# Fitting a nanobody to a transposase surface

This site on a Bacillales transposase poses a mixed chemical problem. Its helices and loops place oily methionine and isoleucine side chains among amides and charged groups, so a binder must cover the former while leaving the latter either a partner or access to water.

Target sequence: MKNHVYQNGRLIQTNKKFSALKQKQKEWITNELRQRYISAINHPHVKLNPKKRDQILDEVYDLIEGKEIWIPYGEVKRHYFSKIPSFIRKNKKMMQEEIKGES

Starting nanobody (VHH): DVQLVESGGGLVQAGGSLRLSCAASGFRFSRYPMYWGRQAPGKGREWVSGISVDGTYIYYASSVKGRFTISRDNAKNTLYLQMNNLKPEDTALYYCATPGNGFSSGSDLRFYWGQGTQVTVSS

Folding the sequences together gives this model.
């Protein structure tokens, strides 16, 4: 994670919010988090323990850095934690749809 | 190619036991959750049990809890279902399933199913 610096007379923002990312970047990050979270559980209402929960965040943040996307770790963490309920709900819906067919 | 091959089914008397196996290939087995489903004659398919990648999260349908035990051996790419105290209502075609390579960047989920192994429980 890089701090705020001057470069060529410009101030490079180190406090960038998750909402300031490009839409495709936000969607990609959210998808990577969701896939890993859902793959780690197999039950509609199970929350991951903190150790596994946080391991997923670290893995996705490594991918973010590998793509040279500038976003503070804390911003990705806040977004991730806010999305966990939707990941659980999505898993429940997908598993129900897989066996119901048409309802 | 994702392949799931179930075995271990058969005819058994009520109160008996069977152990099902699911041999998996064509994907990184240790990276995906695994599931058992079943379909009884004249009924829709239902989830029976599920197990997370490292085995720490296990699910059972209420109708089988306490009688069935799911397990996995990631070194052998094999999923198991130990079925004890079998009842006639457990008669079904049993399938293993996985999202396998079906998790993609686009949020699309695709499940892969085996061909199934028949379990018949006589009274």
């Amino acid at each position: 994670m890089k701090n705020h610096v001057y470069q060529n007379g410009r101030l490079i923002q180190t406090n960038k919010k998750f909402s300031a990312l490009k839409q495709k970047q936000k969607e990609w990050i959210t998808n990577e988090l969701r896939q890993r979270y859902i793959s780690a559980i197999n039950h509609p209402h199970v929350k991951l323990n903190p150790k596994k929960r946080d391991q997923i965040l670290d893995e996705v943040y490594d991918l973010i850095e590998g793509k040279e996307i500038w976003i503070p770790y804390g911003e990705v963490k806040r977004h991730y934690f806010s999305k966990i309920p939707s990941f659980i709900r999505k898993n429940k819906k997908m598993m129900q749809e897989e066996i119901k067919g048409e309802s | 190619d994702v392949q799931l091959v179930e075995s271990g089914g058969g005819l058994v008397q009520a109160g008996g036991s069977l152990r099902l196996s699911c041999a998996a290939s064509g994907f990184r087995f240790s990276r995906y959750p695994m599931y058992w489903g079943r379909q009884a004659p004249g009924k829709g398919r239902e989830w029976v049990s599920g197990i997370s990648v490292d085995g720490t999260y296990i699910y059972y349908a209420s109708s089988v809890k306490g009688r069935f035990t799911i397990s996995r051996d990631n070194a052998k790419n094999t999923l198991y279902l130990q079925m004890n105290n079998l009842k006639p209502e457990d008669t079904a075609l049993y399938y293993c399933a996985t999202p396998g390579n079906g998790f993609s960047s686009g949020s699309d989920l695709r499940f892969y199913w085996g061909q199934g192994t028949q379990v018949t429980v006589s009274s």

All structures and binding outcomes here are computed predictions, not laboratory measurements. Residues are numbered sequentially along each chain, not by an antibody scheme. Every change is made in the binder, on the best design so far, called the template.

## 1. Thr56→Glu

Q: Thr56 in CDR2 has no steady contact with the target. Can Thr56→Glu be regarded as beneficial for engagement?

A: No, it is predicted to be inconsequential, and the template stays. Glu56 hydrogen-bonds to target Asn49, but that bond may do little more than replace bonds to water.

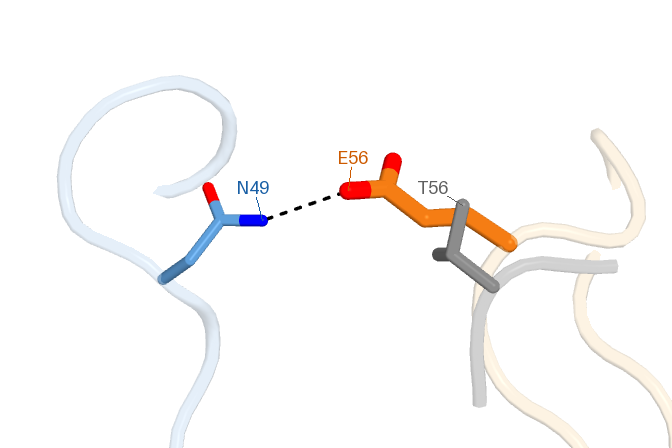
Thr56→Glu beside target Asn49, with the old side chain gray, the new one orange and the target's residues blue. The close-ups each come from a single predicted structure, whose polar contacts are dashed; the description keeps to bonds found in a majority of the models.

## 2. Thr56→Glu, Pro99→Leu and Gly106→Asp

Q: Thr56 and CDR3's Pro99 lack steady target contacts, while Gly106 grazes target Asn31. How does the variant with Thr56→Glu, Pro99→Leu and Gly106→Asp bind compared with the template?

A: It is predicted to bind more tightly and becomes the template. Leu99 rests against target Ile38 and Met94, while Asp106 finds no steady partner. Glu56 hydrogen-bonds to target Asn49 and, like binder Asp54, now forms a salt bridge with target Lys52. Target Gln35 trades packing with binder Phe103 for a hydrogen bond with binder Asn101. Nonpolar burial and charge pairing may both help, but no single change can be credited.

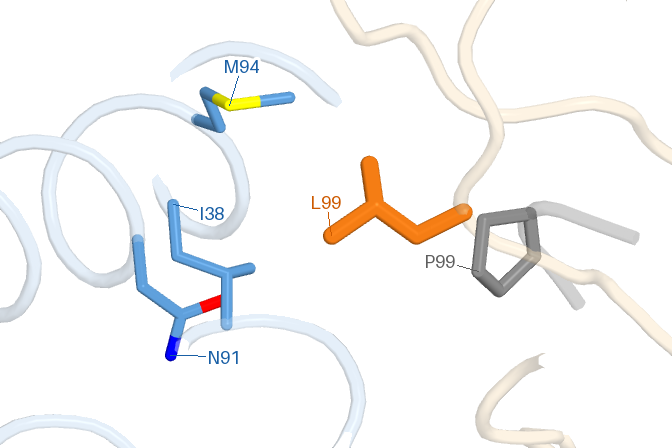
Pro99→Leu with target Ile38, Asn91 and Met94.

## 3. Val53→Pro

Q: Val53 in CDR2 lies against target Ser39. Does Val53→Pro undermine what the template already does well?

A: No, it is predicted to build on it, and the change is kept. Pro53 touches target Ala40 as well as Ser39. Its ring may fit these small residues closely while stiffening the loop.

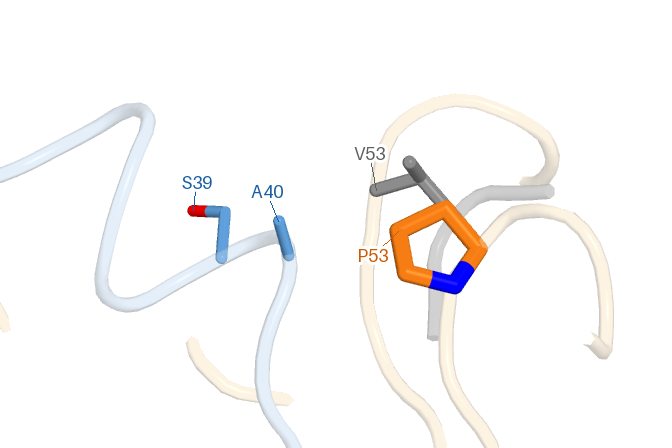
Val53→Pro with target Ser39 and Ala40.

## 4. Ser107→Thr

Q: Ser107 in CDR3 makes no lasting target contact. Does Ser107→Thr make the nanobody a weaker binder?

A: No, predicted binding is essentially unchanged, and serine stays. The Thr107 backbone hydrogen-bonds to target Gln35, an interaction that need not involve the added methyl group.

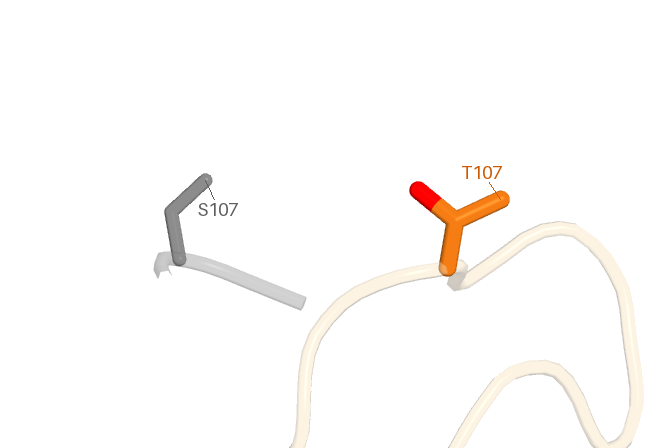
Ser107→Thr, with the old binder laid onto the new pose and no target residue close enough to draw.

## 5. Pro33→Ile

Q: Pro33 in CDR1 sits against target Ser39. Does Pro33→Ile strengthen binding?

A: No, predicted binding gets far weaker, so proline stays. Ile33 touches target Ser39, Ile41 and Asn42. That asparagine gains contact with binder Tyr57 but loses its packing with binder Tyr35 and its hydrogen bond to the binder's Gly50 backbone. The bulkier side chain probably disturbs how Asn42 is held.

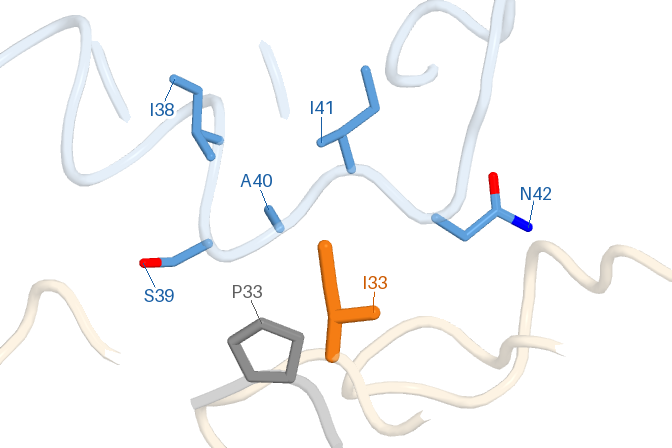
Pro33→Ile with target Ile38, Ser39, Ala40, Ile41 and Asn42.

## 6. Gly55→Ser and Ile58→Leu

Q: In CDR2, Gly55 has no steady target partner and Ile58 only brushes target Asn42. Can Gly55→Ser with Ile58→Leu be regarded as beneficial?

A: Yes, the pair is predicted to be beneficial, and both enter the template. Contacts at these positions stay as they are, although the binder's Ser107 backbone gains a hydrogen bond to target Gln35. A similar bond brings no benefit in variant 4, so the contacts do not readily explain the gain.

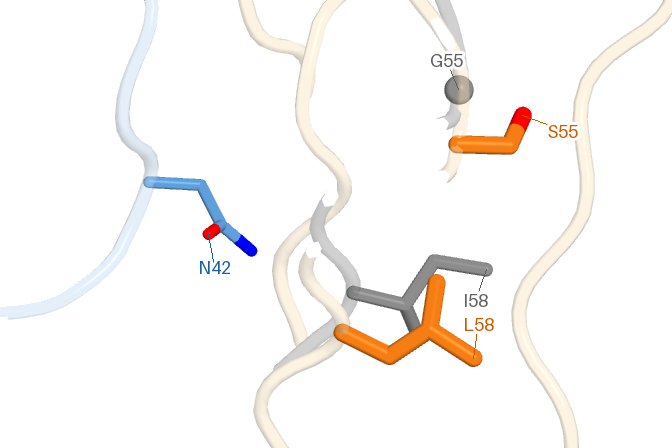
Ile58→Leu and Gly55→Ser with target Asn42.

## 7. Ile51→His and Ser107→Thr

Q: Ile51 in CDR2 skims target Asn42, and the Ser107 backbone bonds to target Gln35. How does binding with Ile51→His and Ser107→Thr compare with the template's?

A: It is modelled as weaker, and neither change is kept. Both positions retain their contacts, but binder Pro53 loses target Ala40. Since Thr107 is neutral on an earlier template, suspicion falls on the polar histidine, which may shift CDR2.

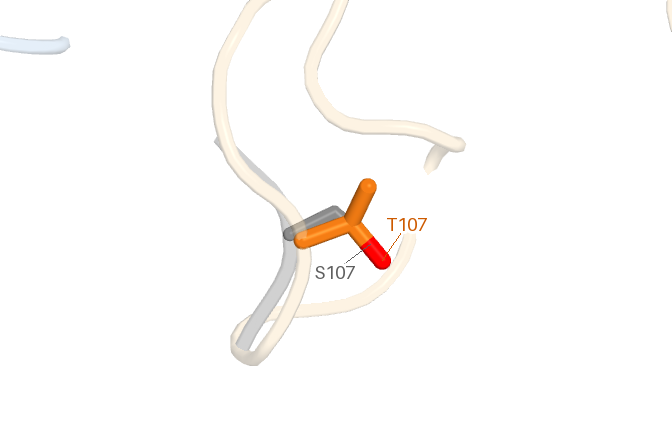
Ser107→Thr, with no target residue near enough to draw.

## 8. Leu58→Val

Q: Leu58 makes only glancing contact with target Asn42. Does Leu58→Val undermine the template's hold on the target?

A: Yes, it is predicted to undermine it, and leucine stays. Val58 grazes the same residue, so target contacts offer no explanation. A shorter, β-branched side chain may support CDR2 less well.

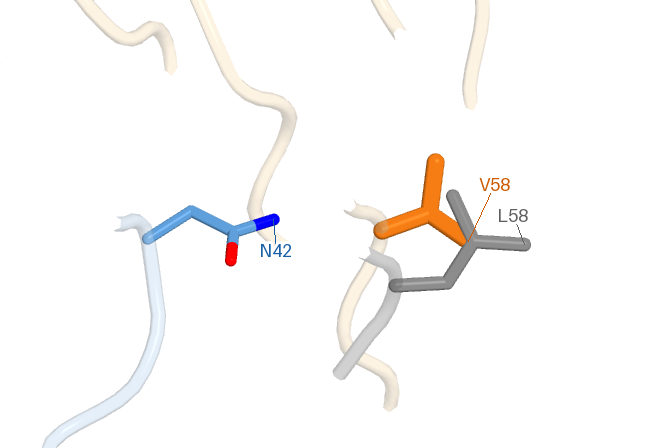
Leu58→Val with target Asn42.

## 9. Asp54→Ser and Leu99→Phe

Q: Asp54 in CDR2 pairs with target Lys52, while Leu99 now lightly touches target Ile38, Ser39, Asn91 and Met94. Do Asp54→Ser and Leu99→Phe make a weaker binder?

A: Yes, weaker by prediction, and the template stands. Phe99 presses against target Ile38 and Met94, but Ser54 loses the salt bridge. The missing charge may outweigh the packing, or the ring may be too bulky; this variant cannot separate the two.

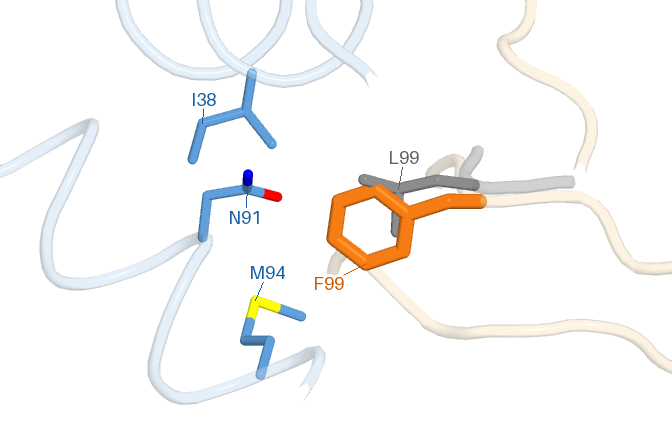
Leu99→Phe with target Ile38, Asn91 and Met94.

## 10. Pro53→Ala and Leu58→Ile

Q: Pro53 covers target Ser39 and Ala40, and Leu58 brushes target Asn42. Do Pro53→Ala and Leu58→Ile strengthen binding?

A: No, computed binding gets weaker, and both are set aside. Ala53 has no steady target contact, while Ile58 still brushes Asn42. Lost packing is a plausible cause, though β-branching at position 58 may contribute, as suggested for valine.

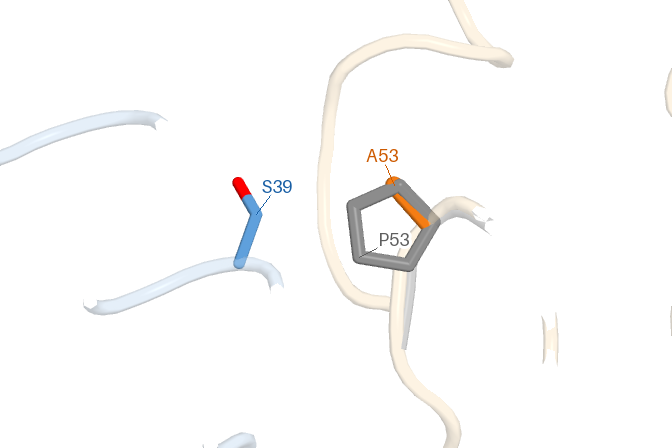
Pro53→Ala with target Ser39, the old binder laid onto the new pose.

## 11. Glu56→Thr and Leu58→Ile

Q: Glu56 engages target Asn49 and Lys52, and Leu58 just reaches target Asn42. Can Glu56→Thr with Leu58→Ile, restoring the starting residues, be regarded as beneficial?

A: No, the pair is predicted to be detrimental and is not kept. Thr56 loses both partners, while Ile58 keeps the faint contact. Binder Pro53, Ser107 and Leu109 also lose their respective contacts with target Ala40, Gln35 and Ile38. The lost charge pairing may loosen the wider interface, but neither change is isolated.

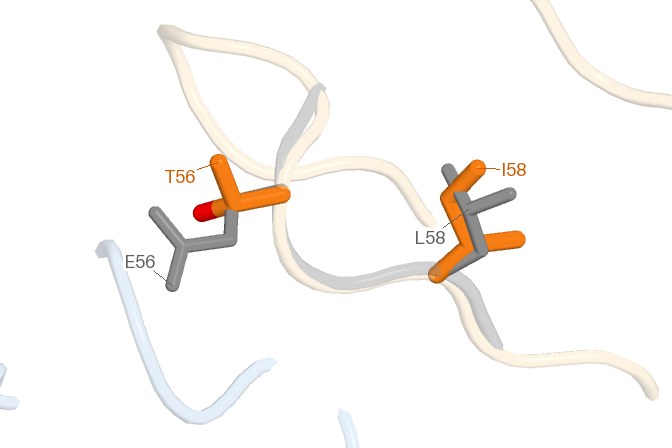
Glu56→Thr and Leu58→Ile, with the old binder laid onto the new pose and no target residue within drawing range.

## 12. Tyr32→Gly, Ile51→Leu and Pro53→Ile

Q: Tyr32 in CDR1 grazes target Ser39, Ile51 skims target Asn42, and Pro53 rests on target Ser39 and Ala40. How does the variant with Tyr32→Gly, Ile51→Leu and Pro53→Ile bind?

A: It is expected to bind more weakly than the template, which stays. Gly32 has no steady contact, while Leu51 and Ile53 preserve the old ones. Adding glycine and removing proline could leave the loops more flexible and costlier to order on binding.

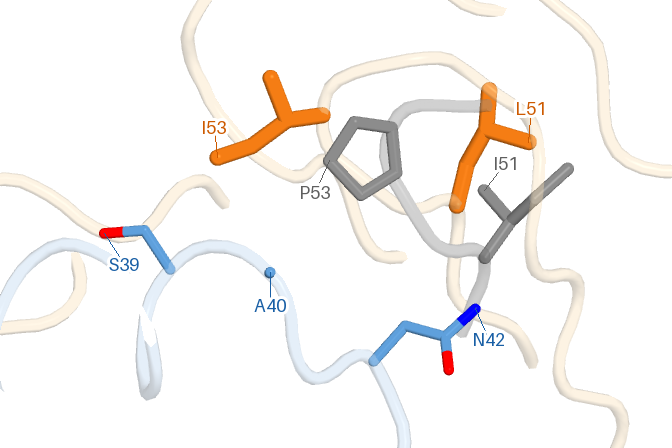
Pro53→Ile and Ile51→Leu with target Ser39, Ala40 and Asn42.

## 13. Tyr35→Gln, Leu99→Tyr and Phe111→Tyr

Q: Tyr35 in CDR1 lies against target Asn42 and Met95, and Phe111 in CDR3 against target Met94, Met95 and Glu98. Leu99 skims target Ile38, Ser39, Asn91 and Met94. Do Tyr35→Gln, Leu99→Tyr and Phe111→Tyr undermine this arrangement?

A: Yes, predicted binding is far worse, and the template is retained. The variant has no reliable placement on the target, so its contacts cannot be read. Removing one ring and adding hydroxyls nearby probably suits the methionine patch poorly.

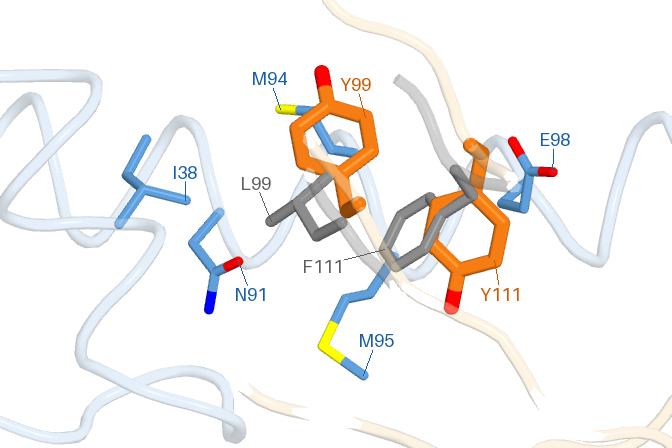
Leu99→Tyr and Phe111→Tyr laid onto the earlier design's pose, with target Ile38, Asn91, Met94, Met95 and Glu98.

## 14. Phe111→Asn

Q: Phe111 covers target Met94, Met95 and Glu98. Does Phe111→Asn alone make a weaker binder?

A: Yes, it is predicted to be far weaker, so phenylalanine stays. The modelled complex is again too uncertain to assign contacts. Methionines pack well against aromatic rings, and a small polar amide probably cannot replace that surface.

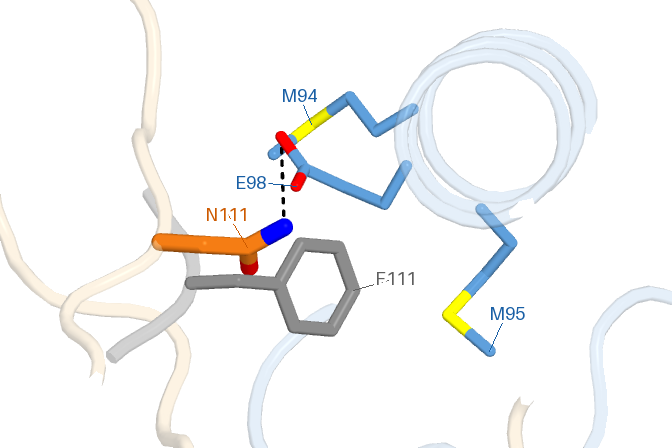
Phe111→Asn with target Met94, Met95 and Glu98.

## 15. Ser104→Gly

Q: Ser104 in CDR3 has no persistent target contact. Does Ser104→Gly strengthen binding?

A: No, predicted binding stays about the same, and serine remains. Gly104 also lacks a partner, suggesting that the serine side chain contributes little.

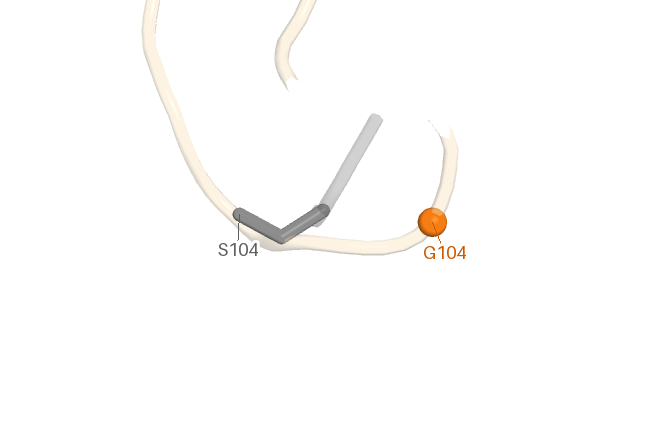
Ser104→Gly, with no target residue close enough to show.

## 16. Gly100→Ala

Q: Gly100 in CDR3 makes no steady contact with the target. Can Gly100→Ala be regarded as beneficial?

A: Yes, it is predicted to be beneficial and joins the template. Ala100 gains no steady contact, and binder Leu109 loses its packing against target Met94, so contacts do not explain the result. The methyl group may restrict the loop to shapes suited to binding.

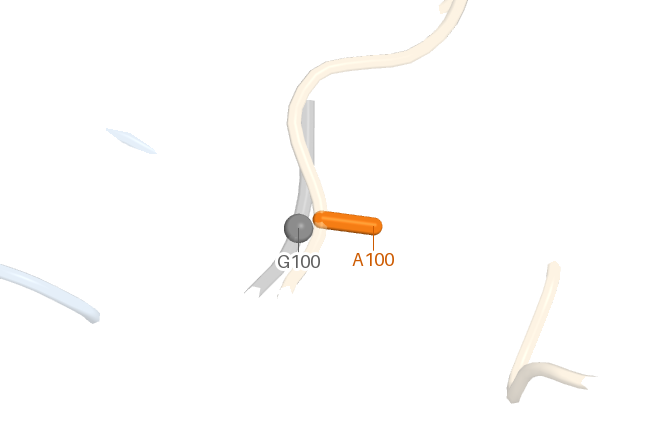
Gly100→Ala, with no target residue near enough to appear.

## 17. Tyr59→Leu

Q: Tyr59 in CDR2 leans on target His43. How does the Tyr59→Leu variant bind compared with the template?

A: It is predicted to bind far more weakly, and tyrosine stays. Leu59 still touches His43, while the binder's framework Arg45 loses contact with target Ile99. A flat aromatic ring may suit the histidine better and help set the angle of the whole binder.

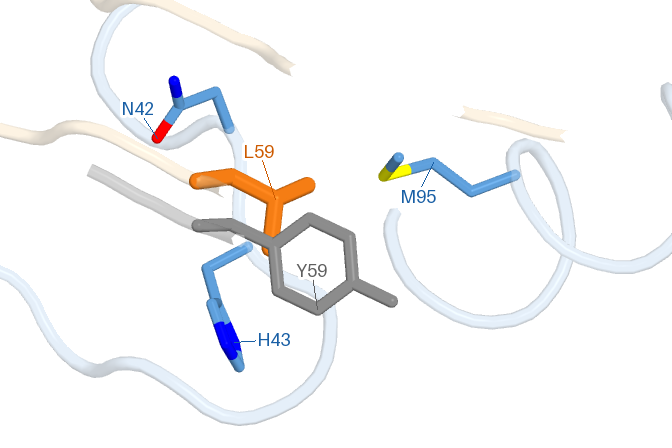
Tyr59→Leu with target Asn42, His43 and Met95.

## 18. Gly102→Pro

Q: Gly102 in CDR3 has no lasting target partner. Does Gly102→Pro undermine what the template does well?

A: No, it is predicted to build on it, and the change is kept. Pro102 has no steady contact either. Binder Arg31 now approaches target Arg36, but like charges would hardly explain a gain. Proline may instead preorganize CDR3.

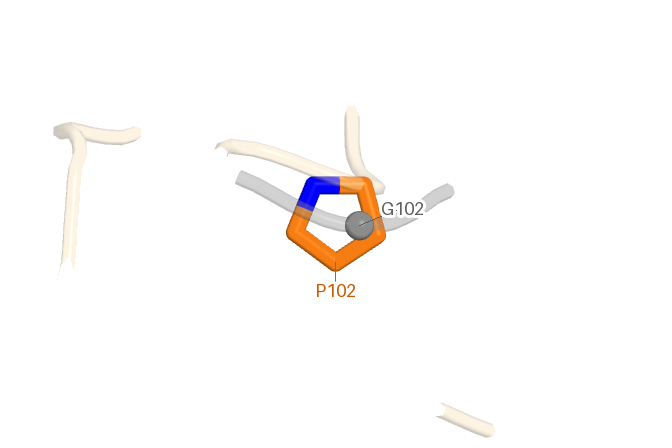
Gly102→Pro, with no target residue close enough to draw.

## The resulting design

Variant 18 is the best overall and is predicted to bind far better than the starting nanobody. It carries Val53→Pro, Gly55→Ser, Thr56→Glu, Ile58→Leu, Pro99→Leu, Gly100→Ala, Gly102→Pro and Gly106→Asp.

Final sequence: DVQLVESGGGLVQAGGSLRLSCAASGFRFSRYPMYWGRQAPGKGREWVSGISPDSEYLYYASSVKGRFTISRDNAKNTLYLQMNNLKPEDTALYYCATLANPFSSDSDLRFYWGQGTQVTVSS

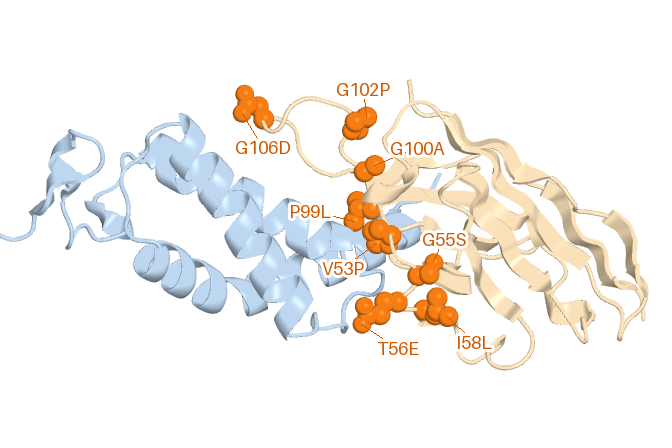
The whole final complex, target pale blue and binder pale orange, with side chains that differ from the start as orange spheres.

## What this target wants from a binder

The predictions favor aromatic cover for the target's Met94, Met95, Glu98 and Ile99. In the confidently modelled final interface, this comes from binder Tyr35 and Phe111 and framework Trp47 and Trp113, with Leu99 alongside. They also favor tyrosine at binder position 59 against target His43, and compact prolines at 33 and 53 against target Ser39, leaving target Asn42 bonded to the backbone of binder Gly50 and Tyr57.

Around this core, the favored designs pair binder Asp54 and Glu56 with target Lys52, though the evidence comes from combined changes and Glu56 alone is neutral. Binder Asp108 likewise pairs with target Arg34. Positions with little or no target contact also matter, perhaps through loop shape: the predictions prefer leucine to valine at binder position 58, and alanine at 100 and proline at 102 to glycine.

The predictions argue against a small polar residue at binder position 111, leucine at 59, isoleucine at 33, and combinations that strip acidic residues from CDR2. An added contact is not enough to improve predicted binding, especially when it displaces interactions already in place.